Biochemist: Our antibody Fv covers a helical face and neighbouring loop on the putative catalytic core of a MazG NTP pyrophosphohydrolase from Bacillales.

The target sequence: MHQVNKAVFEERERQNEKWGRQKHSYLRWYTILGEEVGEVAEALQQDMVNAKSTDADDLYKELIQVAAVASAFAEQVKSESKR

The starting binder, numbered sequentially along each chain: VH: EVQLVQSGPELKKPGASVKVSCKASGYSFKYSLINWVRQAPGQGLEWMGWILVNTRKTTYADDFKGRFVFSLDTSVSTAYLQISSLKAEDTAVYYCERYSRPDNWGQGTLVTVSS VL: DIQVTQSPSSLSASVGDRVTITCITSTDIGDLLNWYQQKPGKVPKLLISGADNLLPGVPSRFSGSGSGTDFTLTISSLQPEDVATYYCLQDASEPFTFGQGTKVEIK

This is the structural model for those sequences.
């Protein structure tokens, strides 16, 4: 658990360097998240029967990107919450 | 590379219908949202509305409720704009736009309505 | 509906000049204002999202600022390739609303 969560944190930092602190409409966040889910689907469609660890690394990377986008979106929602 | 390729220019008479296509490639179409934007000759950009591909939910700006219909054929990753009962004031370039980061625009489709 | 008032409607400036374009919204939209560039004969292109987030590949002479109701696009040193019409768009609330556009020309 800890190493995967650290990878998500590191990906958040990489995206912040590339894009800055992002703010989007919730609809734009949804489309960004959906595109990352689509990348997971593509990684699953590779020849998984013959996959080596390198192909599994592609799936892992896409899952980390999904988690990072969801994390950034959630951070914005929380910051706009009355809680 | 993400591409949105629109159908070619249309010359129509008042009262006819037109269907503009917008074929997407280079990304997962299923979860995307397509904006439609109008630009009349010499005028600014005008947001018409959007269609959410996964649910087919649509939203239209008030001026575009009625004669303007967004639709999809997901088997060919294509969004459509249909305009019925064409009027001269419908003469414009119509853009499809992938609402994302970054955005992607189709090249535009000129619809000309004249008698 | 959220009204967006963009000014000026046109401007003419020399190469190297600082150019400022303003959008004012009828209600508080937080940071959800975007800036587009449309060069003559070309399709629009997103330059800045969320008021101040410069997209990759956009020259650093472009910057955005503001929040709430008052937003500014700045070109720190105008270049010949910056001749275009610039639009802001609020996407905080449907219907999404474009500003009227600002045509930028070189003297």
């Amino acid at each position: 658990m800890h190493q995967v969560n650290k990878a998500v944190f590191e990906e958040r930092e990489r995206q912040n360097e590339k894009w800055g602190r992002q703010k989007h409409s919730y609809l734009r966040w949804y489309t960004i998240l959906g595109e990352e889910v689509g990348e997971v689907a593509e990684a699953l469609q590779q020849d998984m029967v013959n996959a080596k660890s390198t192909d599994a690394d592609d799936l892992y990377k896409e899952l980390i990107q999904v988690a990072a986008v969801a994390s950034a979106f959630a951070e914005q929602v929380k910051s706009e919450s009355k809680r | 590379e993400v591409q949105l390729v629109q159908s070619g220019p249309e010359l129509k008479k008042p009262g006819a219908s037109v269907k503009v296509s917008c074929k997407a490639s280079g990304y997962s179409f299923k979860y995307s949202l397509i904006n439609w934007v109008r630009q009349a000759p010499g005028q600014g950009l005008e947001w018409m509305g959007w269609i959410l591909v996964n649910t087919r939910k649509t939203t239209y700006a008030d001026d575009f409720k009625g004669r303007f219909v967004f639709s999809l054929d997901t088997s060919v990753s294509t969004a459509y704009l249909q305009i019925s009962s064409l009027k001269a004031e419908d003469t414009a370039v119509y853009y499809c736009e992938r609402y994302s980061r970054p955005d992607n625009w189709g090249q535009g489709t000129l619809v000309t309505v004249s008698s | 509906d959220i009204q967006v008032t963009q000014s000026p409607s046109s401007l003419s400036a020399s190469v190297g000049d600082r150019v400022t374009i303003t959008c004012i919204t009828s209600t508080d939209i937080g940071d959800l204002l975007n800036w587009y560039q449309q060069k003559p004969g070309k399709v629009p292109k997103l330059l800045i999202s969320g008021a101040d987030n410069l997209l990759p590949g956009v020259p650093s002479r472009f910057s955005g600022s503001g929040s709430g109701t008052d937003f500014t696009l700045t070109i720190s040193s105008l270049q010949p390739e910056d001749v275009a019409t610039y639009y802001c768009l609020q996407d905080a609330s449907e219907p999404f609303t474009f500003g009227q556009g600002t045509k930028v020309e070189i003297k």

Structural biologist: That surface mixes charged side chains with nonpolar ones such as the target's W19, L27 and I32. Every structure and binding outcome here is computed, and none is measured.

Biochemist: Is heavy-chain R101->L, in CDR-H3, likely to harm binding?

Structural biologist: No, it is likely neutral, so the parent sequence stays. Arginine lies against the target's W19, Q22 and I32, hydrogen-bonding to Q22. Leucine keeps I32 and meets H24 and R28 instead, so nonpolar contact may compensate.

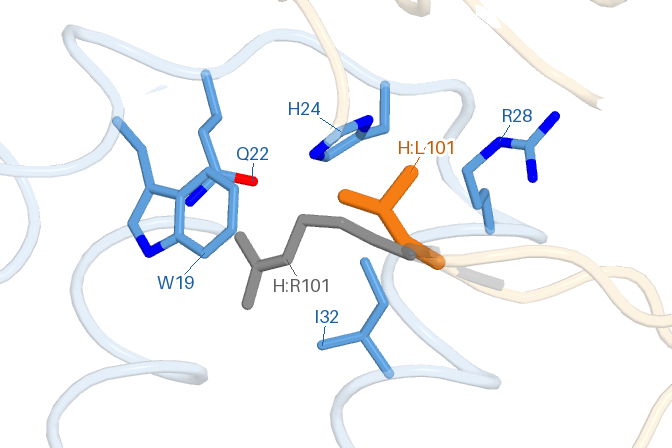
Heavy-chain R101->L near target W19, Q22 and I32, with the old side chain gray, the new one orange and target residues blue. In every panel, a dashed line is a polar contact in that particular model; the discussion ignores those that don't recur across predictions.

Biochemist: Do heavy-chain Y31->N and light-chain D31->Y together improve recognition?

Structural biologist: Yes, predicted recognition improves, and this becomes the parent sequence. In CDR-H1, asparagine keeps the target's G34 but releases V37, while neighbouring residues gain contact with target E35 and G38. In CDR-L1, tyrosine trades a salt bridge to target K23 for contact with that lysine and hydrogen bonds to Q76 and E80. Neither edit can be credited alone.

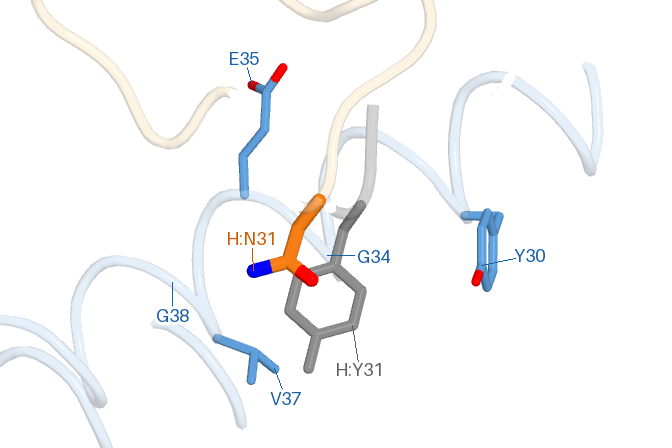
Heavy-chain Y31->N beside target G34, E35 and V37.

Biochemist: Are heavy-chain R98->N and light-chain L55->D worth making?

Structural biologist: Probably not; predicted binding falls sharply. CDR-H3 loses its salt bridge to target E35, which asparagine only grazes, and CDR-L2 loses leucine's contact with target W19. Either loss could matter.

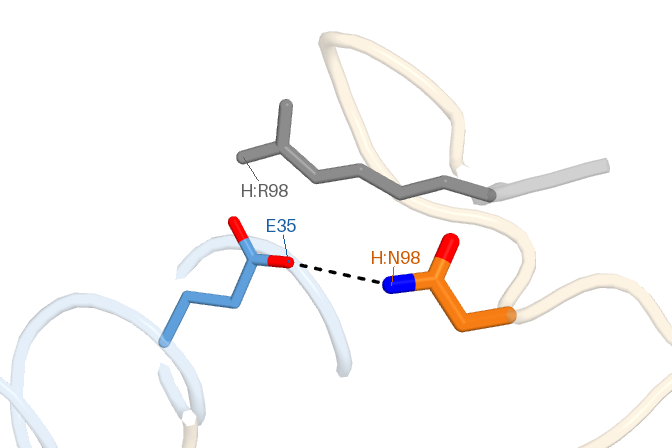
Heavy-chain R98->N near target E35.

Biochemist: Do heavy-chain S32->P and light-chain S49->E hurt or help?

Structural biologist: They hurt, by prediction. Proline shifts this CDR-H1 contact from target E35 to Y30 and T31. The framework glutamate, where serine hardly reaches the target, gains a hydrogen bond to H24 and a salt bridge to R28. Contacts lost nearby, including heavy-chain N31 with target G34, may outweigh those gains.

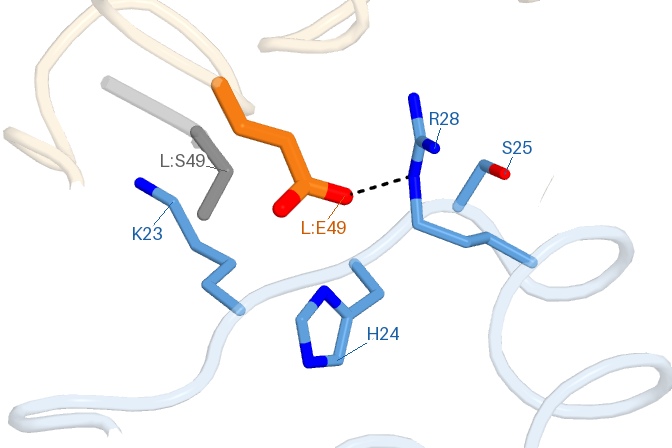
Light-chain S49->E near target H24 and R28.

Biochemist: Is light-chain L32->Y likely to be harmful?

Structural biologist: Yes, likely harmful. This CDR-L1 position still touches target H24 and S25 and adds a hydrogen bond to E80, but light-chain G50 loses its backbone bond to target K23. The larger ring may displace the neighbouring loop.

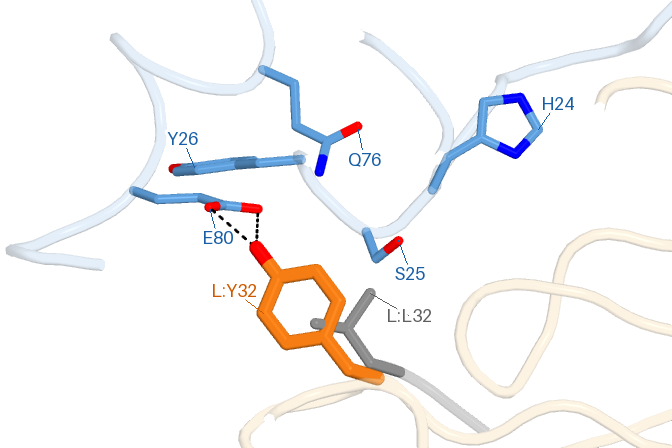
Light-chain L32->Y beside target H24, S25 and E80.

Biochemist: Does heavy-chain R98->Y improve recognition?

Structural biologist: No, predicted recognition worsens. Tyrosine touches target E35 but cannot pair with its charge, which probably explains the drop. CDR-H1 contacts also shift along the helix, away from E35.

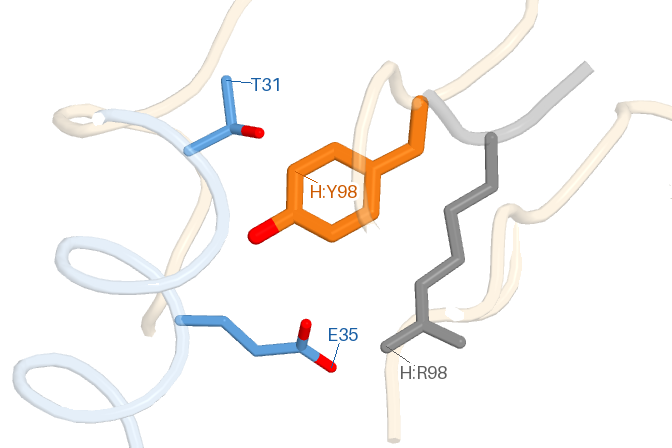
Heavy-chain R98->Y near target T31 and E35.

Biochemist: What about heavy-chain S100->D, also in CDR-H3? Worth it?

Structural biologist: Probably not; a large loss of binding is predicted. The backbone bond to target R28 survives, but serine's hydrogen bond to E35 goes. Aspartate rests against target T31 and I32, bringing extra bulk and a negative charge near that glutamate.

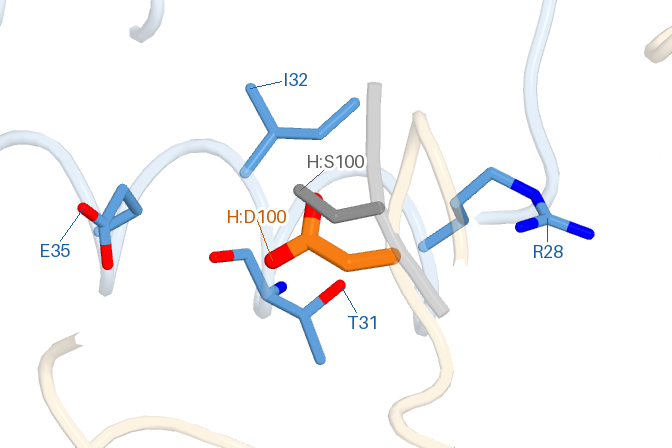
Heavy-chain S100->D among target R28, T31, I32 and E35.

Biochemist: Say whether heavy-chain R98->K with R101->S hurts or helps.

Structural biologist: The mutant is predicted to bind worse. Lysine preserves the salt bridge to target E35, while serine keeps I32 but gives up W19 and Q22. Several CDR-H1 contacts also vanish, and the two edits' effects cannot be separated.

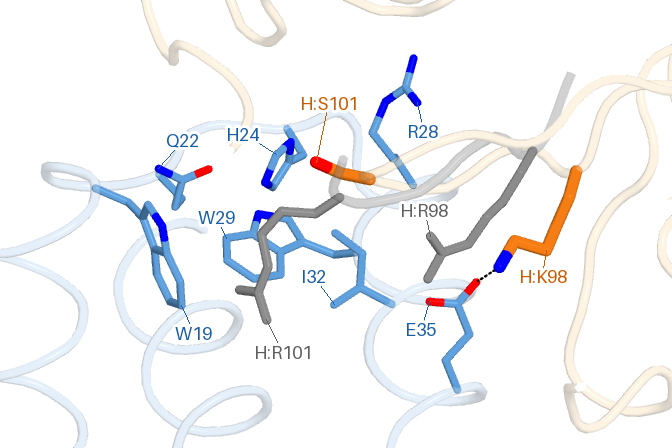
Heavy-chain R98->K and R101->S near target W19, Q22, I32 and E35.

Biochemist: Is heavy-chain S100->W likely to be harmful?

Structural biologist: Yes, likely very harmful. Tryptophan contacts target T31, I32 and E35 and bonds to the T31 backbone, yet serine's hydrogen bond to E35 disappears. As with aspartate, several CDR-H1 contacts go too, suggesting there is room only for a small residue.

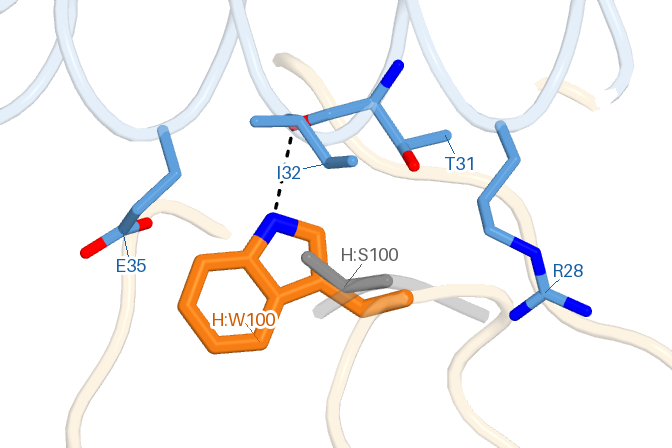
Heavy-chain S100->W against target T31, I32 and E35.

Biochemist: Do heavy-chain L52->I and R101->M improve recognition?

Structural biologist: No, modelled recognition worsens. In CDR-H2, isoleucine still meets target Y30. Methionine keeps the target's W19 and I32, exchanging Q22 for H24 and R28. Elsewhere, CDR-H1 contacts with target E35 are lost, as is light-chain Y31's bond to target Q76. Which edit is responsible is unclear.

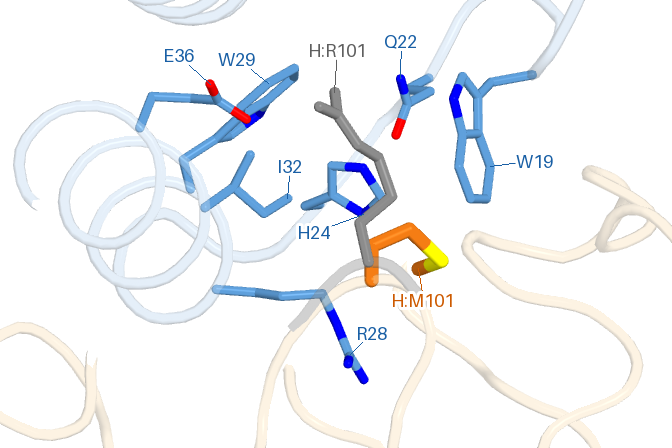
Heavy-chain R101->M near target W19, H24, R28 and I32.

Biochemist: Is heavy-chain R98->K worth pairing with S100->Y?

Structural biologist: Probably not; predicted binding drops steeply. Lysine now scarcely reaches target E35, and tyrosine lies against T31, I32 and E35 without serine's hydrogen bond to the glutamate. Losing both polar links is a plausible cause.

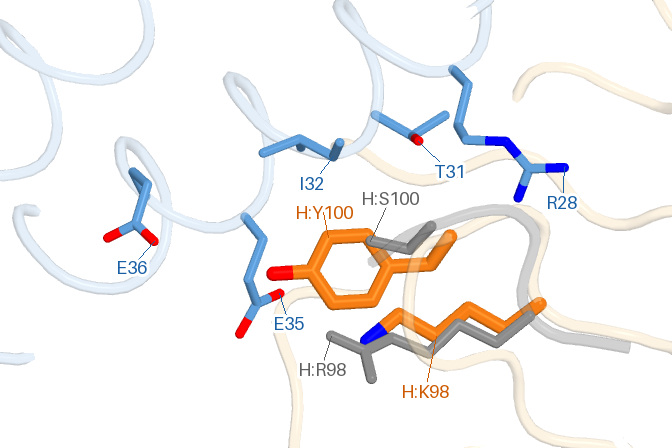
Heavy-chain R98->K and S100->Y near target T31, I32 and E35.

Biochemist: Does heavy-chain S32->E hurt or help?

Structural biologist: It hurts badly in the prediction. Serine sits against target E35, so a longer, acidic side chain could crowd and repel it. The mutant has no reliably modelled binding position, so its contacts cannot confirm this.

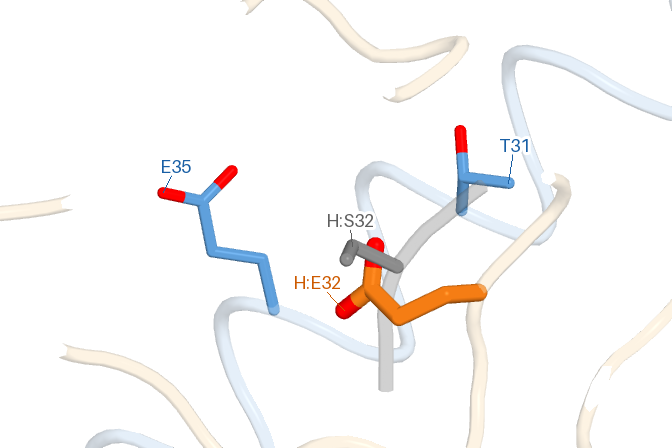
Heavy-chain S32->E near target T31 and E35.

Biochemist: Is light-chain G50->S, in CDR-L2, likely to be harmful?

Structural biologist: No, likely neutral, and it is not carried forward. Glycine's backbone bonds to target K23; serine touches that lysine and bonds to its backbone, apparently an even exchange.

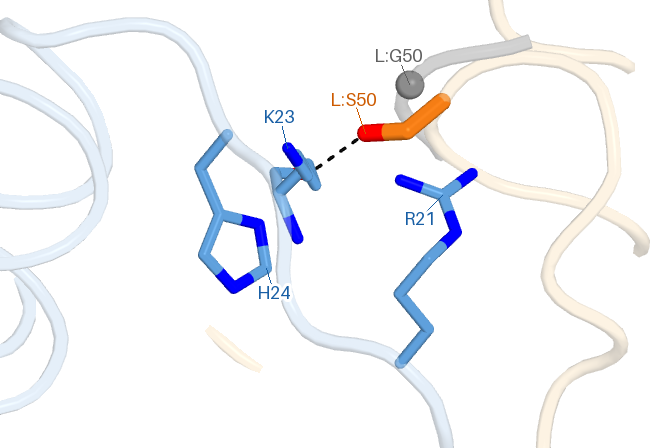
Light-chain G50->S beside target K23.

Biochemist: Do heavy-chain S28->N and R101->Y improve recognition?

Structural biologist: No, predicted recognition is much worse. In CDR-H1, asparagine keeps target G38 but trades E35 for a bond to the G34 backbone. Tyrosine keeps target Q22 and I32 but swaps W19 for H24. Other CDR-H1 contacts with E35 also disappear; either edit could contribute.

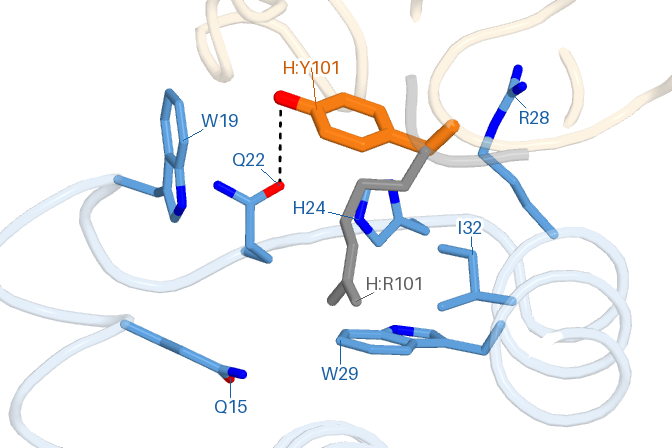
Heavy-chain R101->Y near target W19, Q22, H24 and I32.

Biochemist: How about light-chain F96->Y, in CDR-L3? Worth it?

Structural biologist: Not for binding; little change is expected, so the parent sequence stands. Either ring only brushes target L27, and the added hydroxyl finds no partner on the target.

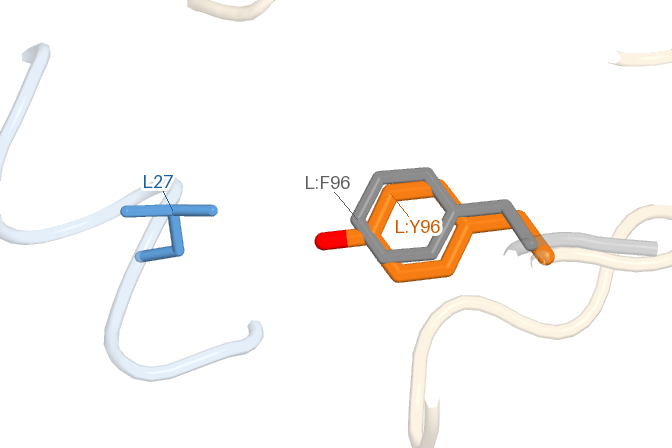
Light-chain F96->Y near target L27.

Biochemist: Say whether heavy-chain P102->A hurts or helps.

Structural biologist: It helps predicted binding and becomes the parent sequence. Alanine touches target W19 just as proline does, while heavy-chain R101 loses its hydrogen bond to target Q22. The contacts don't explain the gain, though removing proline's ring might let CDR-H3 settle better.

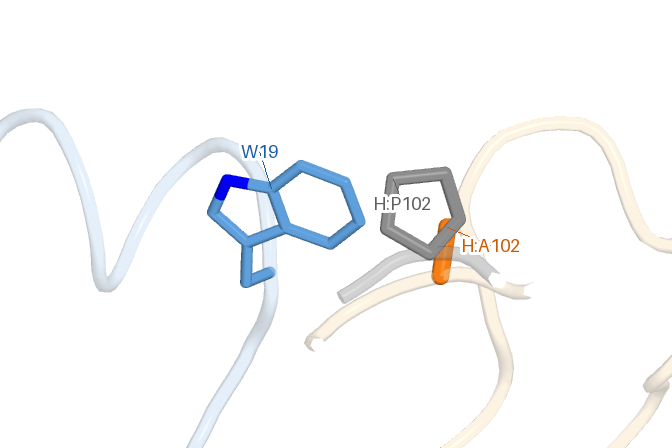
Heavy-chain P102->A beside target W19.

Biochemist: Is heavy-chain S28->D likely to be harmful?

Structural biologist: Yes, likely harmful. Serine touches target E35 and G38, whereas aspartate keeps only G38. Asparagine also gives up that E35 contact, so size may matter, with charge repulsion a possible extra cost here.

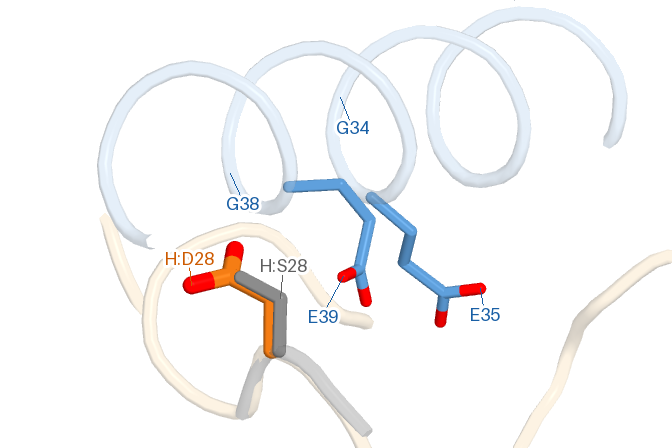
Heavy-chain S28->D near target E35, G38 and E39.

Biochemist: Does heavy-chain R98->T improve recognition?

Structural biologist: No, predicted recognition worsens. Short, uncharged threonine makes no lasting target contact. The salt bridge to target E35 goes, along with CDR-H1's contacts there, suggesting arginine helps hold both loops against the helix.

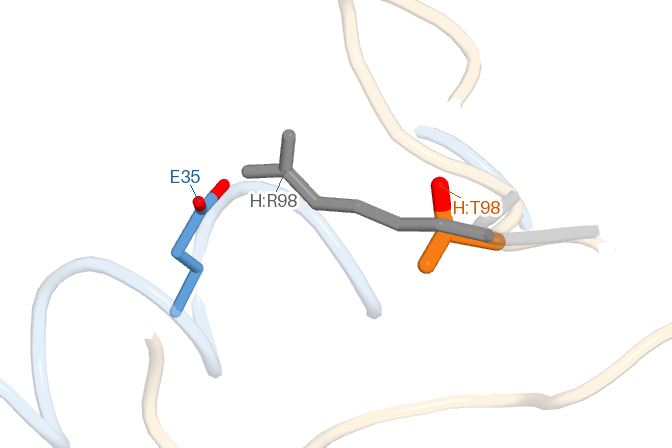
Heavy-chain R98->T near target E35.

Biochemist: Which design comes out best overall?

Structural biologist: The one carrying heavy-chain Y31->N and P102->A with light-chain D31->Y. Its predicted binding is far better than the start's, with moderate confidence in the modelled interface.

Its sequence: VH: EVQLVQSGPELKKPGASVKVSCKASGYSFKNSLINWVRQAPGQGLEWMGWILVNTRKTTYADDFKGRFVFSLDTSVSTAYLQISSLKAEDTAVYYCERYSRADNWGQGTLVTVSS VL: DIQVTQSPSSLSASVGDRVTITCITSTDIGYLLNWYQQKPGKVPKLLISGADNLLPGVPSRFSGSGSGTDFTLTISSLQPEDVATYYCLQDASEPFTFGQGTKVEIK

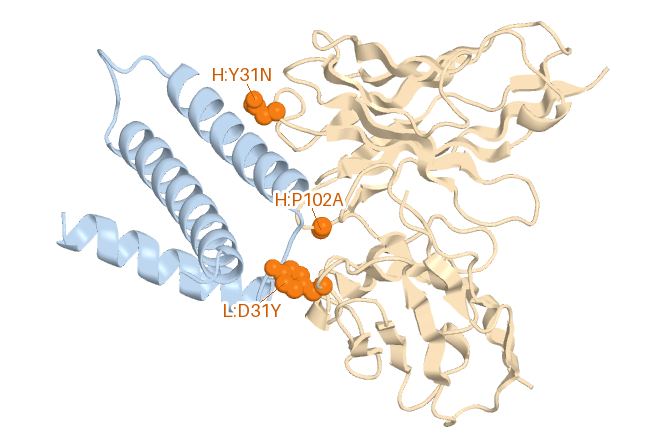
The whole final complex, with the target pale blue, the binder pale orange and side chains differing from the start as orange spheres.

Biochemist: So what does this target want from a binder?

Structural biologist: The predictions favor surrounding target E35 with a long, positive side chain at heavy-chain R98 and small serines at heavy-chain S28, S32 and S100. Near target W19, they prefer alanine to proline at heavy-chain position 102, while heavy-chain R101 tolerates leucine in the starting design. They also favor heavy-chain N31 together with light-chain Y31, whose hydroxyl reaches target Q76 and E80, and leucine over tyrosine at light-chain position 32.

The modelled interface further relies on contacts no mutant tests directly: heavy-chain L33, W50 and Y99 around target L27, and salt bridges from light-chain D52 and D91 to target K23 and R28. The predictions argue against acids near target E35, bulk at heavy-chain position 100 and uncharged replacements for heavy-chain R98. A new contact is a poor guide when its neighbours lose theirs.